The target was translation initiation factor IF-1 from Actinomycetes.

Target sequence: MAKEGAIEVEGRIIEPLPNAMFRVELDNGHKVLAHISGKMRQHYIRILPEDRVVVELSPYDLTRGRIVYRYK

Starting antibody Fv: VH: EVQLVQSGAEVKKPGESLKISCRGSGYTFKVNLIGWVRQMPGKGLEWMGIIDLSNSDARYSPSFQGQVTISADKSINTAYLQWSSLKASDTAMYYCARLSLSYKYLTLSLQYWGQGTLVTVSS VL: DIQMTQSPSSLSASVGDRVTITCRASQSVGNALNWYQQKPGKTPKLLIYAASSLQSGVPSRFSGSGSGTDFTLTISSLQPEDFATYYCQQMVLPKGSSFGQGTKVEIK

This is the structural model for those sequences.
């Protein structure tokens, strides 16, 4: 669910990158760079290529975001 | 209906301070960014910077970094543009605009504009 | 910083003419390119977003094309109410946005 003022979008993981970052292809076809959220890190959620995720985009740089959810 | 209402015209002298406002109403949307645009008399549009009203994080165009202060009061959905010491060259129309997101293209545009605040700085 | 250069700076045309305004970016902006109309004494109005998408309420005689660095705004049949100045704007990143210098369209 989107928080007030947040932009949440869906995509799939293309590849992991250093420092807990991931390249994500959004459902609109755009690619963004996203960090895993602190809550997901606390729960040891492992992110793999092709996983479906929800990304919270930065309003100052829509090419960057934070992964806040992973679908089973 | 989305509306941006700006504070009234100002006539000031060089060296004076000024804070003008842009109050939004009539909307609920995912992006809450307000941009500021300057238009000097007879000239084109110039991008000044933006602010996210949700956290008051302001970002400036390089030409305006250090020249103005952009701020916000989220509780009244208002953005501000402020000068500590006005110059005659600050004479211009100042517009605020609310950014709109196109998710399909992942682009932003200025769909909603305030009516403008004319600032005249003369001795 | 991304500079936007419009051409021409001004033009005169007759009602019914096809008018073309170009905008060139100093580096690729993808499709993050918007067009605005400003009539004398009025606030700017969004015409085209994402290079080619027509904003709601804008007449279909307006169209946008291009991607990357070269963009075109076209008015297929100029009307008297189209007398205005037109601006392109890139918004790849919001803080680093910039406008072209504007193109004034006058009715001959």
């Amino acid at each position: 669910m989107a928080k007030e003022g947040a932009i949440e979008v869906e995509g799939r993981i293309i590849e992991p990158l250093p420092n807990a970052m991931f390249r994500v292809e959004l459902d609109n076809g755009h690619k963004v760079l996203a960090h895993i959220s602190g809550k997901m890190r606390q729960h040891y959620i492992r992110i793999l290529p092709e996983d479906r995720v929800v990304v919270e985009l930065s309003p100052y740089d829509l090419t960057r975001g934070r992964i806040v959810y992973r679908y089973k | 209906e989305v509306q941006l209402v700006q504070s009234g015209a100002e006539v000031k002298k060089p060296g004076e301070s000024l804070k003008i406002s842009c109050r939004g109403s009539g909307y609920t949307f995912k992006v809450n960014l307000i941009g500021w645009v300057r238009q000097m008399p007879g000239k084109g549009l110039e991008w000044m910077g933006i602010i996210d009203l949700s956290n008051s994080d302001a970002r400036y165009s390089p030409s305006f970094q250090g020249q103005v202060t952009i701020s916000a009061d989220k509780s009244i959905n208002t953005a501000y543009l402020q000068w500590s010491s006005l110059k005659a060259s600050d004479t211009a129309m100042y517009y605020c605009a609310r950014l709109s997101l196109s998710y399909k293209y992942l682009t932003l545009s200025l769909q909603y504009w305030g009516q403008g605040t004319l600032v005249t700085v003369s001795s | 910083d991304i500079q936007m250069t419009q051409s021409p700076s001004s033009l005169s045309a007759s009602v019914g003419d096809r008018v073309t305004i170009t905008c060139r970016a100093s580096q690729s902006v993808g499709n993050a390119l918007n067009w605005y109309q400003q009539k004398p004494g009025k606030t700017p109005k969004l015409l085209i977003y994402a290079a080619s998408s027509l904003q709601s309420g804008v007449p279909s005689r307006f169209s946008g094309s291009g991607s990357g660095t070269d963009f075109t705004l076209t008015i297929s049949s100029l009307q008297p109410e189209d007398f205005a100045t037109y601006y392109c704007q890139q918004m790849v990143l919001p803080k680093g946005s910039s406008f072209g210098q504007g193109t004034k369209v006058e009715i001959k």

All structures and binding outcomes described here were predicted by computation, not measured.

The first mutant carried heavy D57Y and Y105N (numbered sequentially along each chain), and predicted binding went down. In the starting design, heavy Asp57 had rested against target Tyr60 and hydrogen-bonded to it through its own backbone, while the backbone of heavy Tyr105 bonded to target His30. The mutant could not be placed reliably on the target, so the cause was unclear. The starting design remained the current lead.

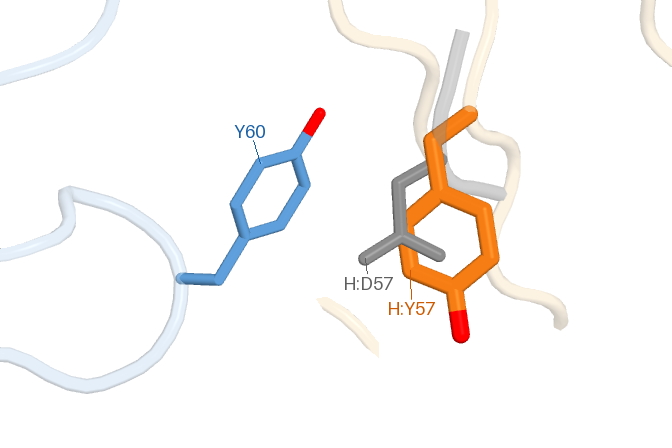
Heavy D57Y beside target Tyr60, with the old side chain in gray, the new one in orange and the target in blue. The close-ups each come from a single predicted structure, whose polar contacts are dashed; the discussion ignores those that don't recur across predictions.

Heavy S54N with light V29I left the modelled binder about as sticky toward the target as before. Heavy Ser54 had no steady partner, whereas Asn54 reached target Glu4 and Gly5, and the backbone of heavy Lys104 gained a hydrogen bond to target His30. Light position 29 made no lasting contact with either side chain. The added contacts brought no evident advantage, and neither edit was kept.

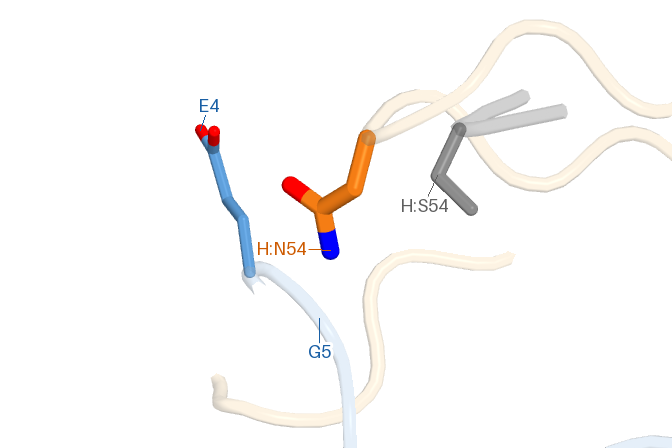
Heavy S54N with target Glu4 and Gly5.

The mutant with heavy Y105F and L106Y was predicted to perform worse than the current lead. In CDR-H3, heavy Leu106 had lain against target His30 and Leu62, next to the backbone bond from heavy Tyr105. No dependable structure emerged. Tyrosine may have been too bulky for the leucine's site, although the loss of the neighbouring hydroxyl could also have mattered.

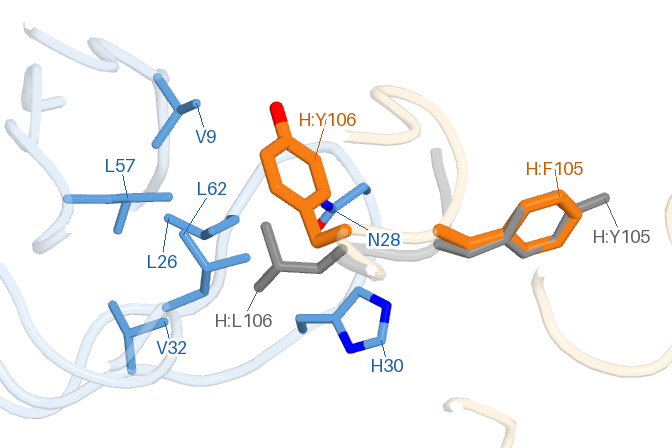
Heavy L106Y and Y105F, overlaid on the earlier design's pose, near target Leu26, His30, Leu57 and Leu62.

For predicted binding, heavy I50Y with L106N was harmful. Heavy Ile50 in CDR-H2 had touched target Tyr60, so this pair altered nonpolar contacts in separate loops. The new side chains could not be located with confidence. A polar asparagine plausibly made a poor substitute for leucine beside target Leu62, but its effect could not be separated from that of the larger heavy Tyr50.

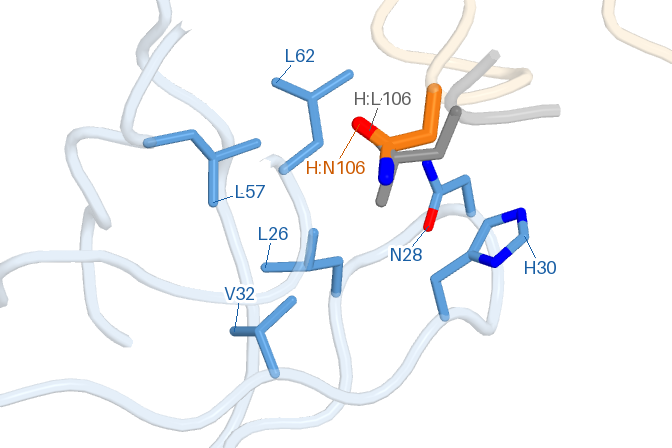
Heavy L106N among target Leu26, His30, Leu57 and Leu62.

With heavy L33N and L106I, computed binding moved downward. Heavy Leu33 in CDR-H1 had covered target Pro59 and Tyr60, whose rings generally suit a hydrocarbon neighbour better than an amide. Isoleucine kept heavy position 106 greasy but moved its branch closer to the backbone. Either change might have spoiled the fit, and the modelled complex was too uncertain to distinguish them.

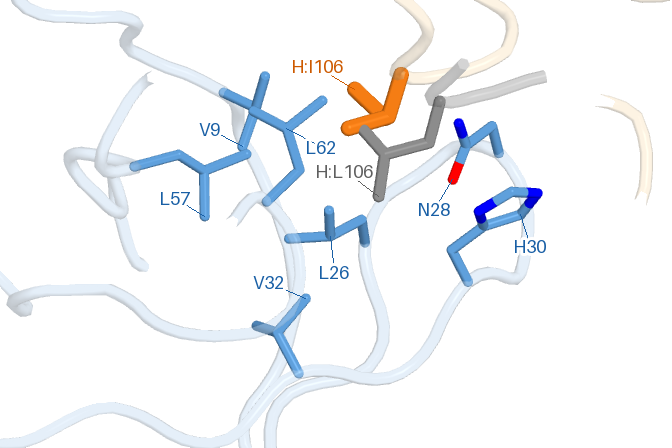
Heavy L106I with target Val9, Leu26, His30 and Leu62.

Heavy R59T and Y103R rendered the binder less sticky in the prediction. Heavy Arg59 had leaned on target Tyr60, while heavy Tyr103 met target Val9 and Asn28 and bonded to the latter through its backbone. No trustworthy arrangement was found for the mutant. Threonine may have lacked the reach of arginine, and the charged replacement for tyrosine may have matched the valine poorly.

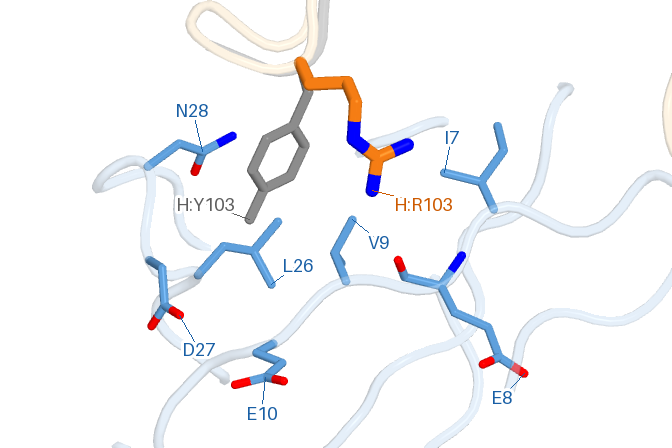
Heavy Y103R, superimposed on the earlier design's pose, near target Val9, Glu10, Asp27 and Asn28.

The heavy D57F and L106A mutant was expected to bind less well than the current lead. It changed a neighbour of target Tyr60 and trimmed the leucine facing target His30 and Leu62 to a methyl group. Its placement was unresolved, but alanine probably left that nonpolar surface underfilled. The new phenylalanine could have contributed as well.

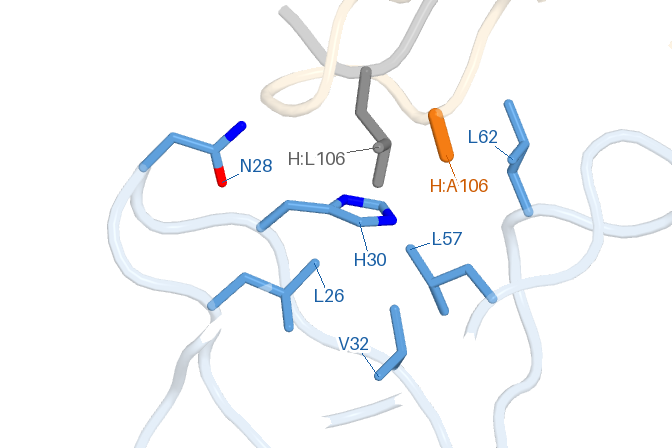
Heavy L106A facing target Leu26, His30, Leu57 and Leu62.

For modelled binding, heavy D52N with Y105E was inconsequential. Heavy Asp52 had contacted target Tyr60 and formed a backbone hydrogen bond to it; Asn52 only grazed target Pro59 and Tyr60, and heavy Leu33 lost touch with that tyrosine. Heavy Glu105 preserved the backbone bond to target His30, and heavy Lys104 added its own. A bond made by the main chain can survive a drastic change of side chain, which may explain the tolerance here.

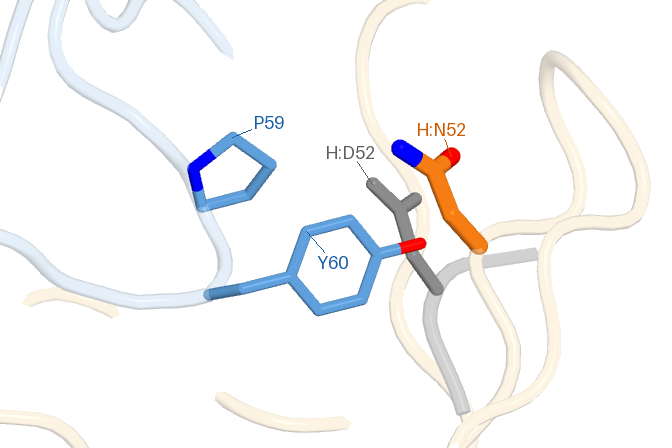
Heavy D52N next to target Pro59 and Tyr60.

Heavy N55Q and Y103S sent predicted binding downward. Heavy Asn55 had only brushed target Tyr60, whereas heavy Tyr103 had been seated against target Val9 and Asn28. That made the shrinkage to serine the likelier cause, though a double edit with no reliable structure could not establish it.

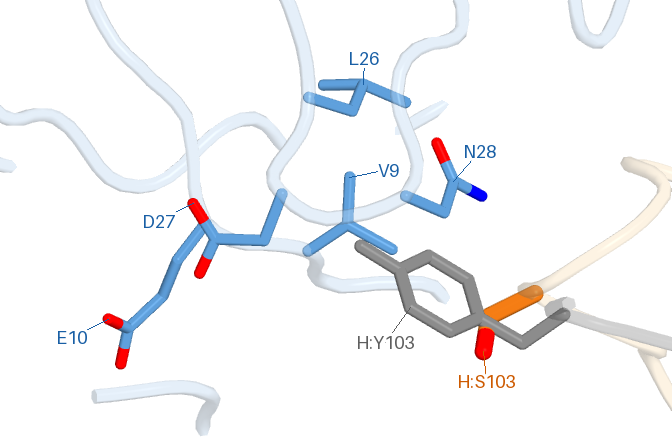
Heavy Y103S with target Val9, Asp27 and Asn28.

Pairing heavy Y103S with heavy D57V made the computed binder less sticky toward the target. Again the complex was poorly defined. The recurrence suggested that serine was too small for heavy position 103, although a branched valine might also have disturbed the loop where heavy Asp57 had bonded to target Tyr60.

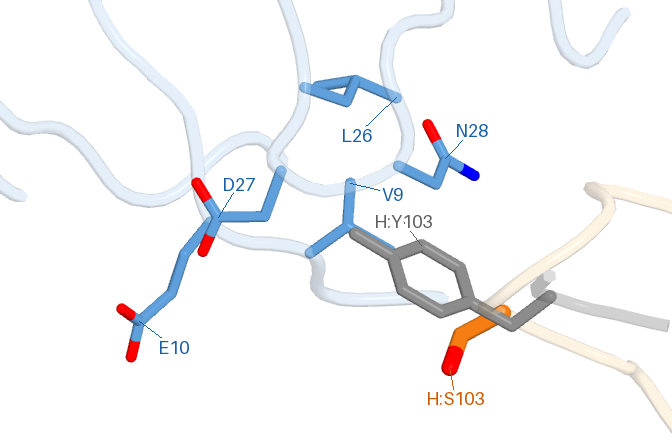
Heavy Y103S near target Val9, Glu10, Leu26 and Asn28.

The heavy N55T and Y103K mutant performed on par with the current lead in the prediction. Heavy Thr55 gave up the faint contact with target Tyr60. Heavy Lys103 lost the tyrosine's packing but kept its backbone bond to target Asn28. Meanwhile, the heavy Lys104 backbone also bonded to that asparagine, and heavy Leu106 reached target Leu57, perhaps compensating. The aromatic ring thus appeared replaceable in this setting, but the starting design stayed the current lead.

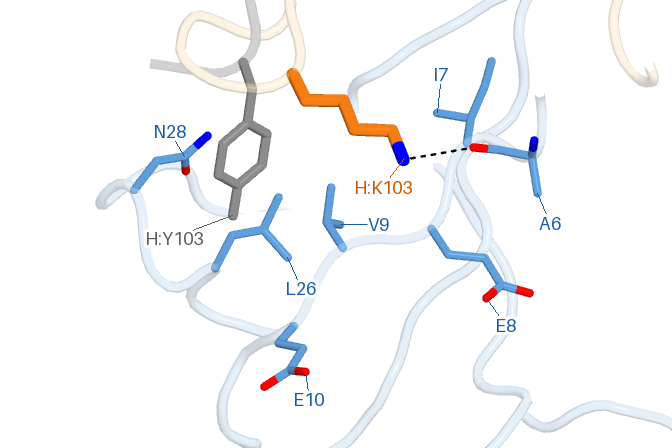
Heavy Y103K alongside target Glu8, Val9, Glu10 and Asn28.

For predicted binding, heavy S54D with L106M was beneficial. Heavy Met106 retained the leucine's contacts with target His30 and Leu62 and extended to target Leu26 and Leu57. Its flexible, unbranched chain seemed to fit a hydrophobic patch in a way that tyrosine, asparagine, isoleucine and alanine may not have. Heavy Asp54, unlike serine, hydrogen-bonded to the backbone of target Gly5, so either edit could have helped. Elsewhere, heavy Lys104 gained a backbone bond to target His30, and heavy Asp52 stopped packing against target Tyr60. This mutant became the current lead.

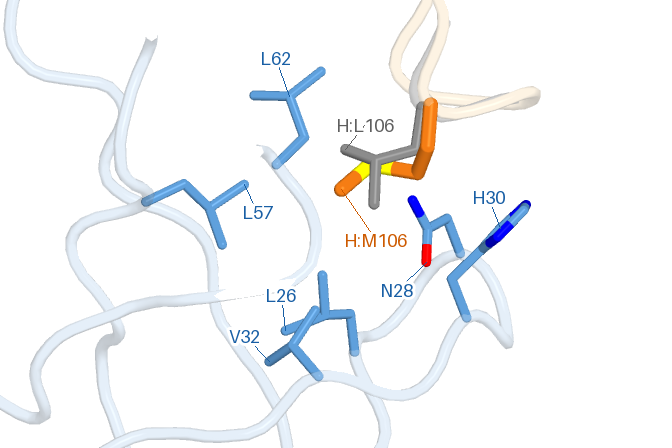
Heavy L106M amid target Leu26, His30, Leu57 and Leu62.

With heavy D52L and L108W added, predicted binding rose sharply. Heavy Leu108 had touched only target Leu62; Trp108 also covered target Ile7 and Pro59 and hydrogen-bonded to the proline's backbone. An indole offers both a broad nonpolar face and a hydrogen-bond donor, which probably suited this spot. Heavy Leu52 traded the backbone bond to target Tyr60 for packing against that residue and target Gly5. Heavy Val31 also reached that glycine and heavy Met106 reached target Asn28, while heavy Asp54 lost its hydrogen bond. Both edits entered the current lead, their separate contributions unknown.

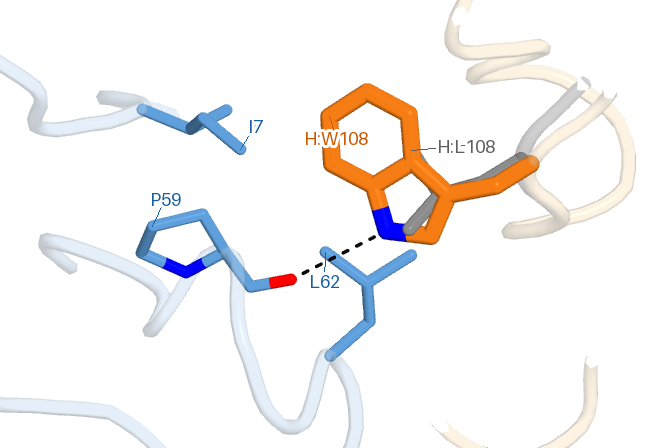
Heavy L108W with target Ile7, Pro59 and Leu62.

Heavy M106Y and W108R rendered the modelled binder far less sticky. The methionine and tryptophan had together spanned target Ile7, Leu26, Leu57, Pro59 and Leu62, and without them no convincing bound arrangement appeared. A rigid ring in the methionine's place and a positive charge in the tryptophan's probably mismatched this largely nonpolar surface.

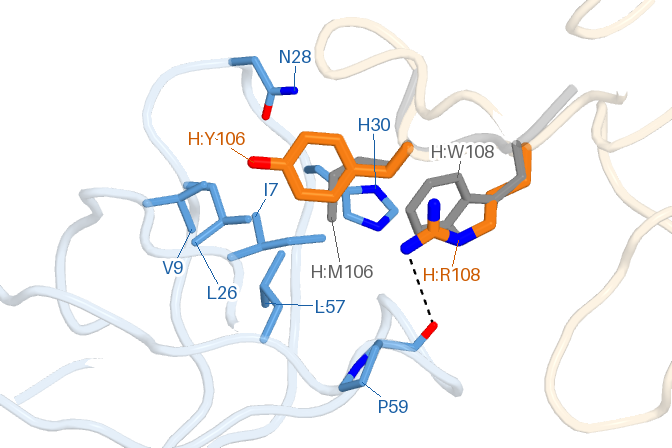
Heavy M106Y and W108R near target Ile7, Leu26, His30, Leu57 and Pro59.

The heavy L101A and Y105F mutant was predicted to perform far worse than the current lead. Heavy Leu101 had pressed against target Ile7 and Leu62, which Ala101 scarcely reached. Heavy Met106 also lost target Leu26, Asn28 and Leu57, although heavy Leu33 regained target Tyr60. Since heavy position 105 only skimmed target His30 before and after, the likelier explanation was that alanine left a gap and unsettled the rest of CDR-H3.

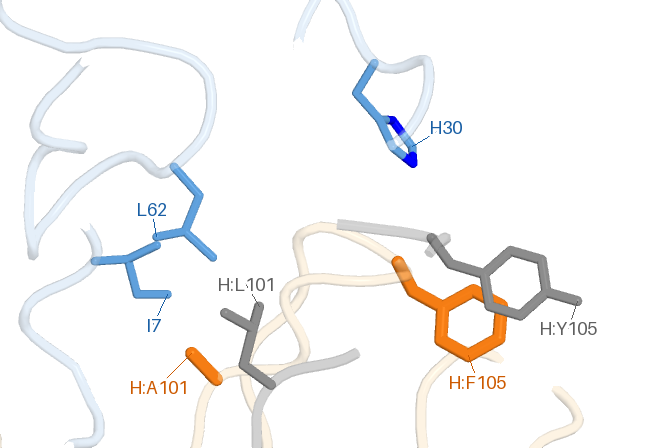
Heavy L101A and Y105F with target Ile7, His30 and Leu62.

For computed binding, heavy V31F with N55F was harmful. Heavy Phe31 met target Gly5 and Ile7 just as valine had, and heavy Phe55, replacing an asparagine with no steady partner, made only glancing contact with target Glu4 and Gly5. Heavy Leu52 lost target Tyr60, and heavy Met106 lost target Asn28. The extra bulk may have shifted existing contacts while offering little in return.

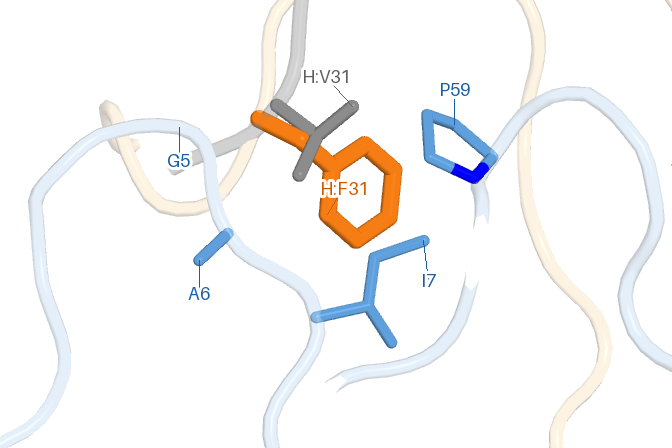
Heavy V31F beside target Gly5, Ala6, Ile7 and Pro59.

Heavy L101F and light P94L moved predicted binding upward. Heavy Phe101 kept the leucine's partners, target Ile7 and Leu62, perhaps filling the space more fully. In CDR-L3, light Pro94 had rested on target Tyr60; Leu94 instead formed a backbone-to-backbone hydrogen bond with it and lay against target Asp61. Replacing proline frees a backbone NH and relaxes the loop, either of which could have allowed this bond. Heavy Tyr103 gained bonds to the backbones of target Asp27 and Asn28. Target Tyr60 exchanged heavy Ile50 and Leu52 for heavy Leu33, and heavy Trp108 released target Leu62. The pair was carried into the current lead.

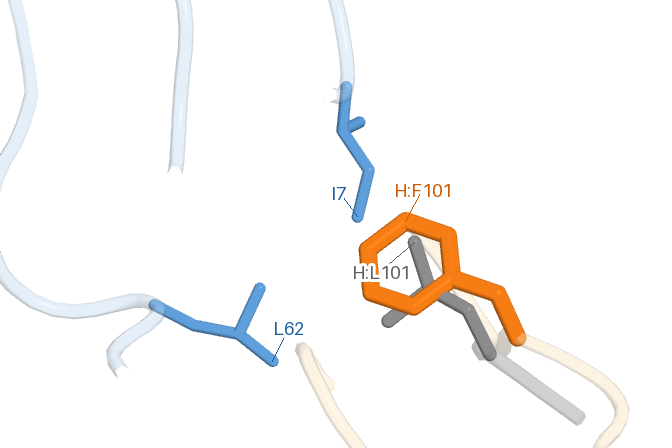
Heavy L101F with target Ile7 and Leu62.

Heavy F101R and light L94H left the binder far less sticky in the prediction. Heavy Arg101 still met target Ile7 and Leu62, and light His94 kept the leucine's interactions while also leaning on target Tyr60. Heavy Trp108 regained target Leu62, but heavy Val31, Leu33 and Tyr103 lost their links to target Pro59, Tyr60 and Asp27, respectively. Contacts alone did not readily explain so large a drop. Burying a charge between hydrocarbon side chains was a plausible cost, and neither edit was kept.

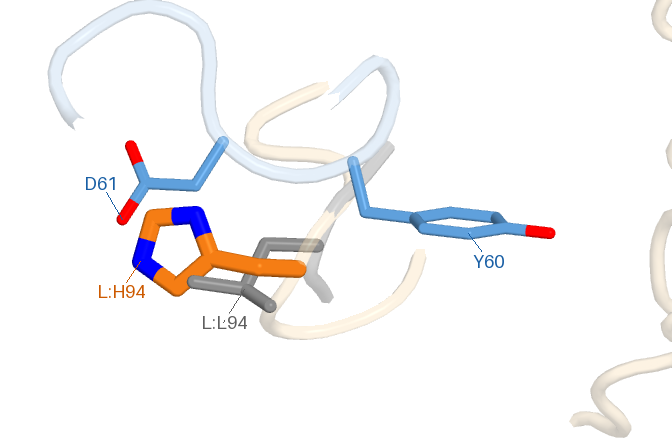
Light L94H next to target Tyr60 and Asp61.

The best design overall combined heavy D52L, S54D, L101F, L106M and L108W with light P94L. It was predicted to bind far better than the start, with a confidently modelled interface.

Final sequence: VH: EVQLVQSGAEVKKPGESLKISCRGSGYTFKVNLIGWVRQMPGKGLEWMGIILLDNSDARYSPSFQGQVTISADKSINTAYLQWSSLKASDTAMYYCARLSFSYKYMTWSLQYWGQGTLVTVSS VL: DIQMTQSPSSLSASVGDRVTITCRASQSVGNALNWYQQKPGKTPKLLIYAASSLQSGVPSRFSGSGSGTDFTLTISSLQPEDFATYYCQQMVLLKGSSFGQGTKVEIK

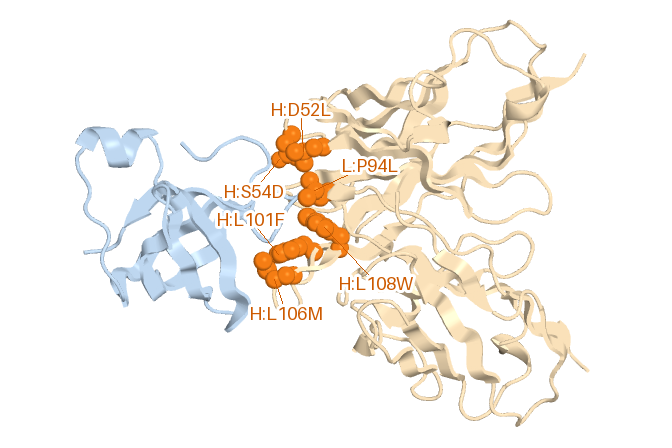
The whole final complex, with the target in pale blue, the binder in pale orange and side chains that differ from the start as orange spheres.

The predictions favored a CDR-H3 that covered the target's nonpolar surface with well-fitted hydrophobic side chains: phenylalanine at heavy 101 against target Ile7 and Leu62, flexible methionine at heavy 106 against target Leu26, His30 and Leu62, and tryptophan at heavy 108 against target Ile7 and Pro59. Hydrogen bonds to the target's backbone accompanied this core, from heavy Tyr103, heavy Trp108 and a non-proline residue, leucine, at light 94. At the edges, heavy Val31, Leu52 and Asp54 gathered around target Gly5, while heavy Leu33, heavy Arg59 and light Leu93 held target Tyr60.

Because edits came in pairs, the preferences at single positions remained inferences. With that caution, the predictions argued against alanine or arginine at heavy 101, arginine at heavy 108, serine at heavy 103, and small, polar, beta-branched or aromatic replacements at heavy 106. They also favored keeping heavy Asp57 and leaving heavy 31 and 55 free of bulky rings.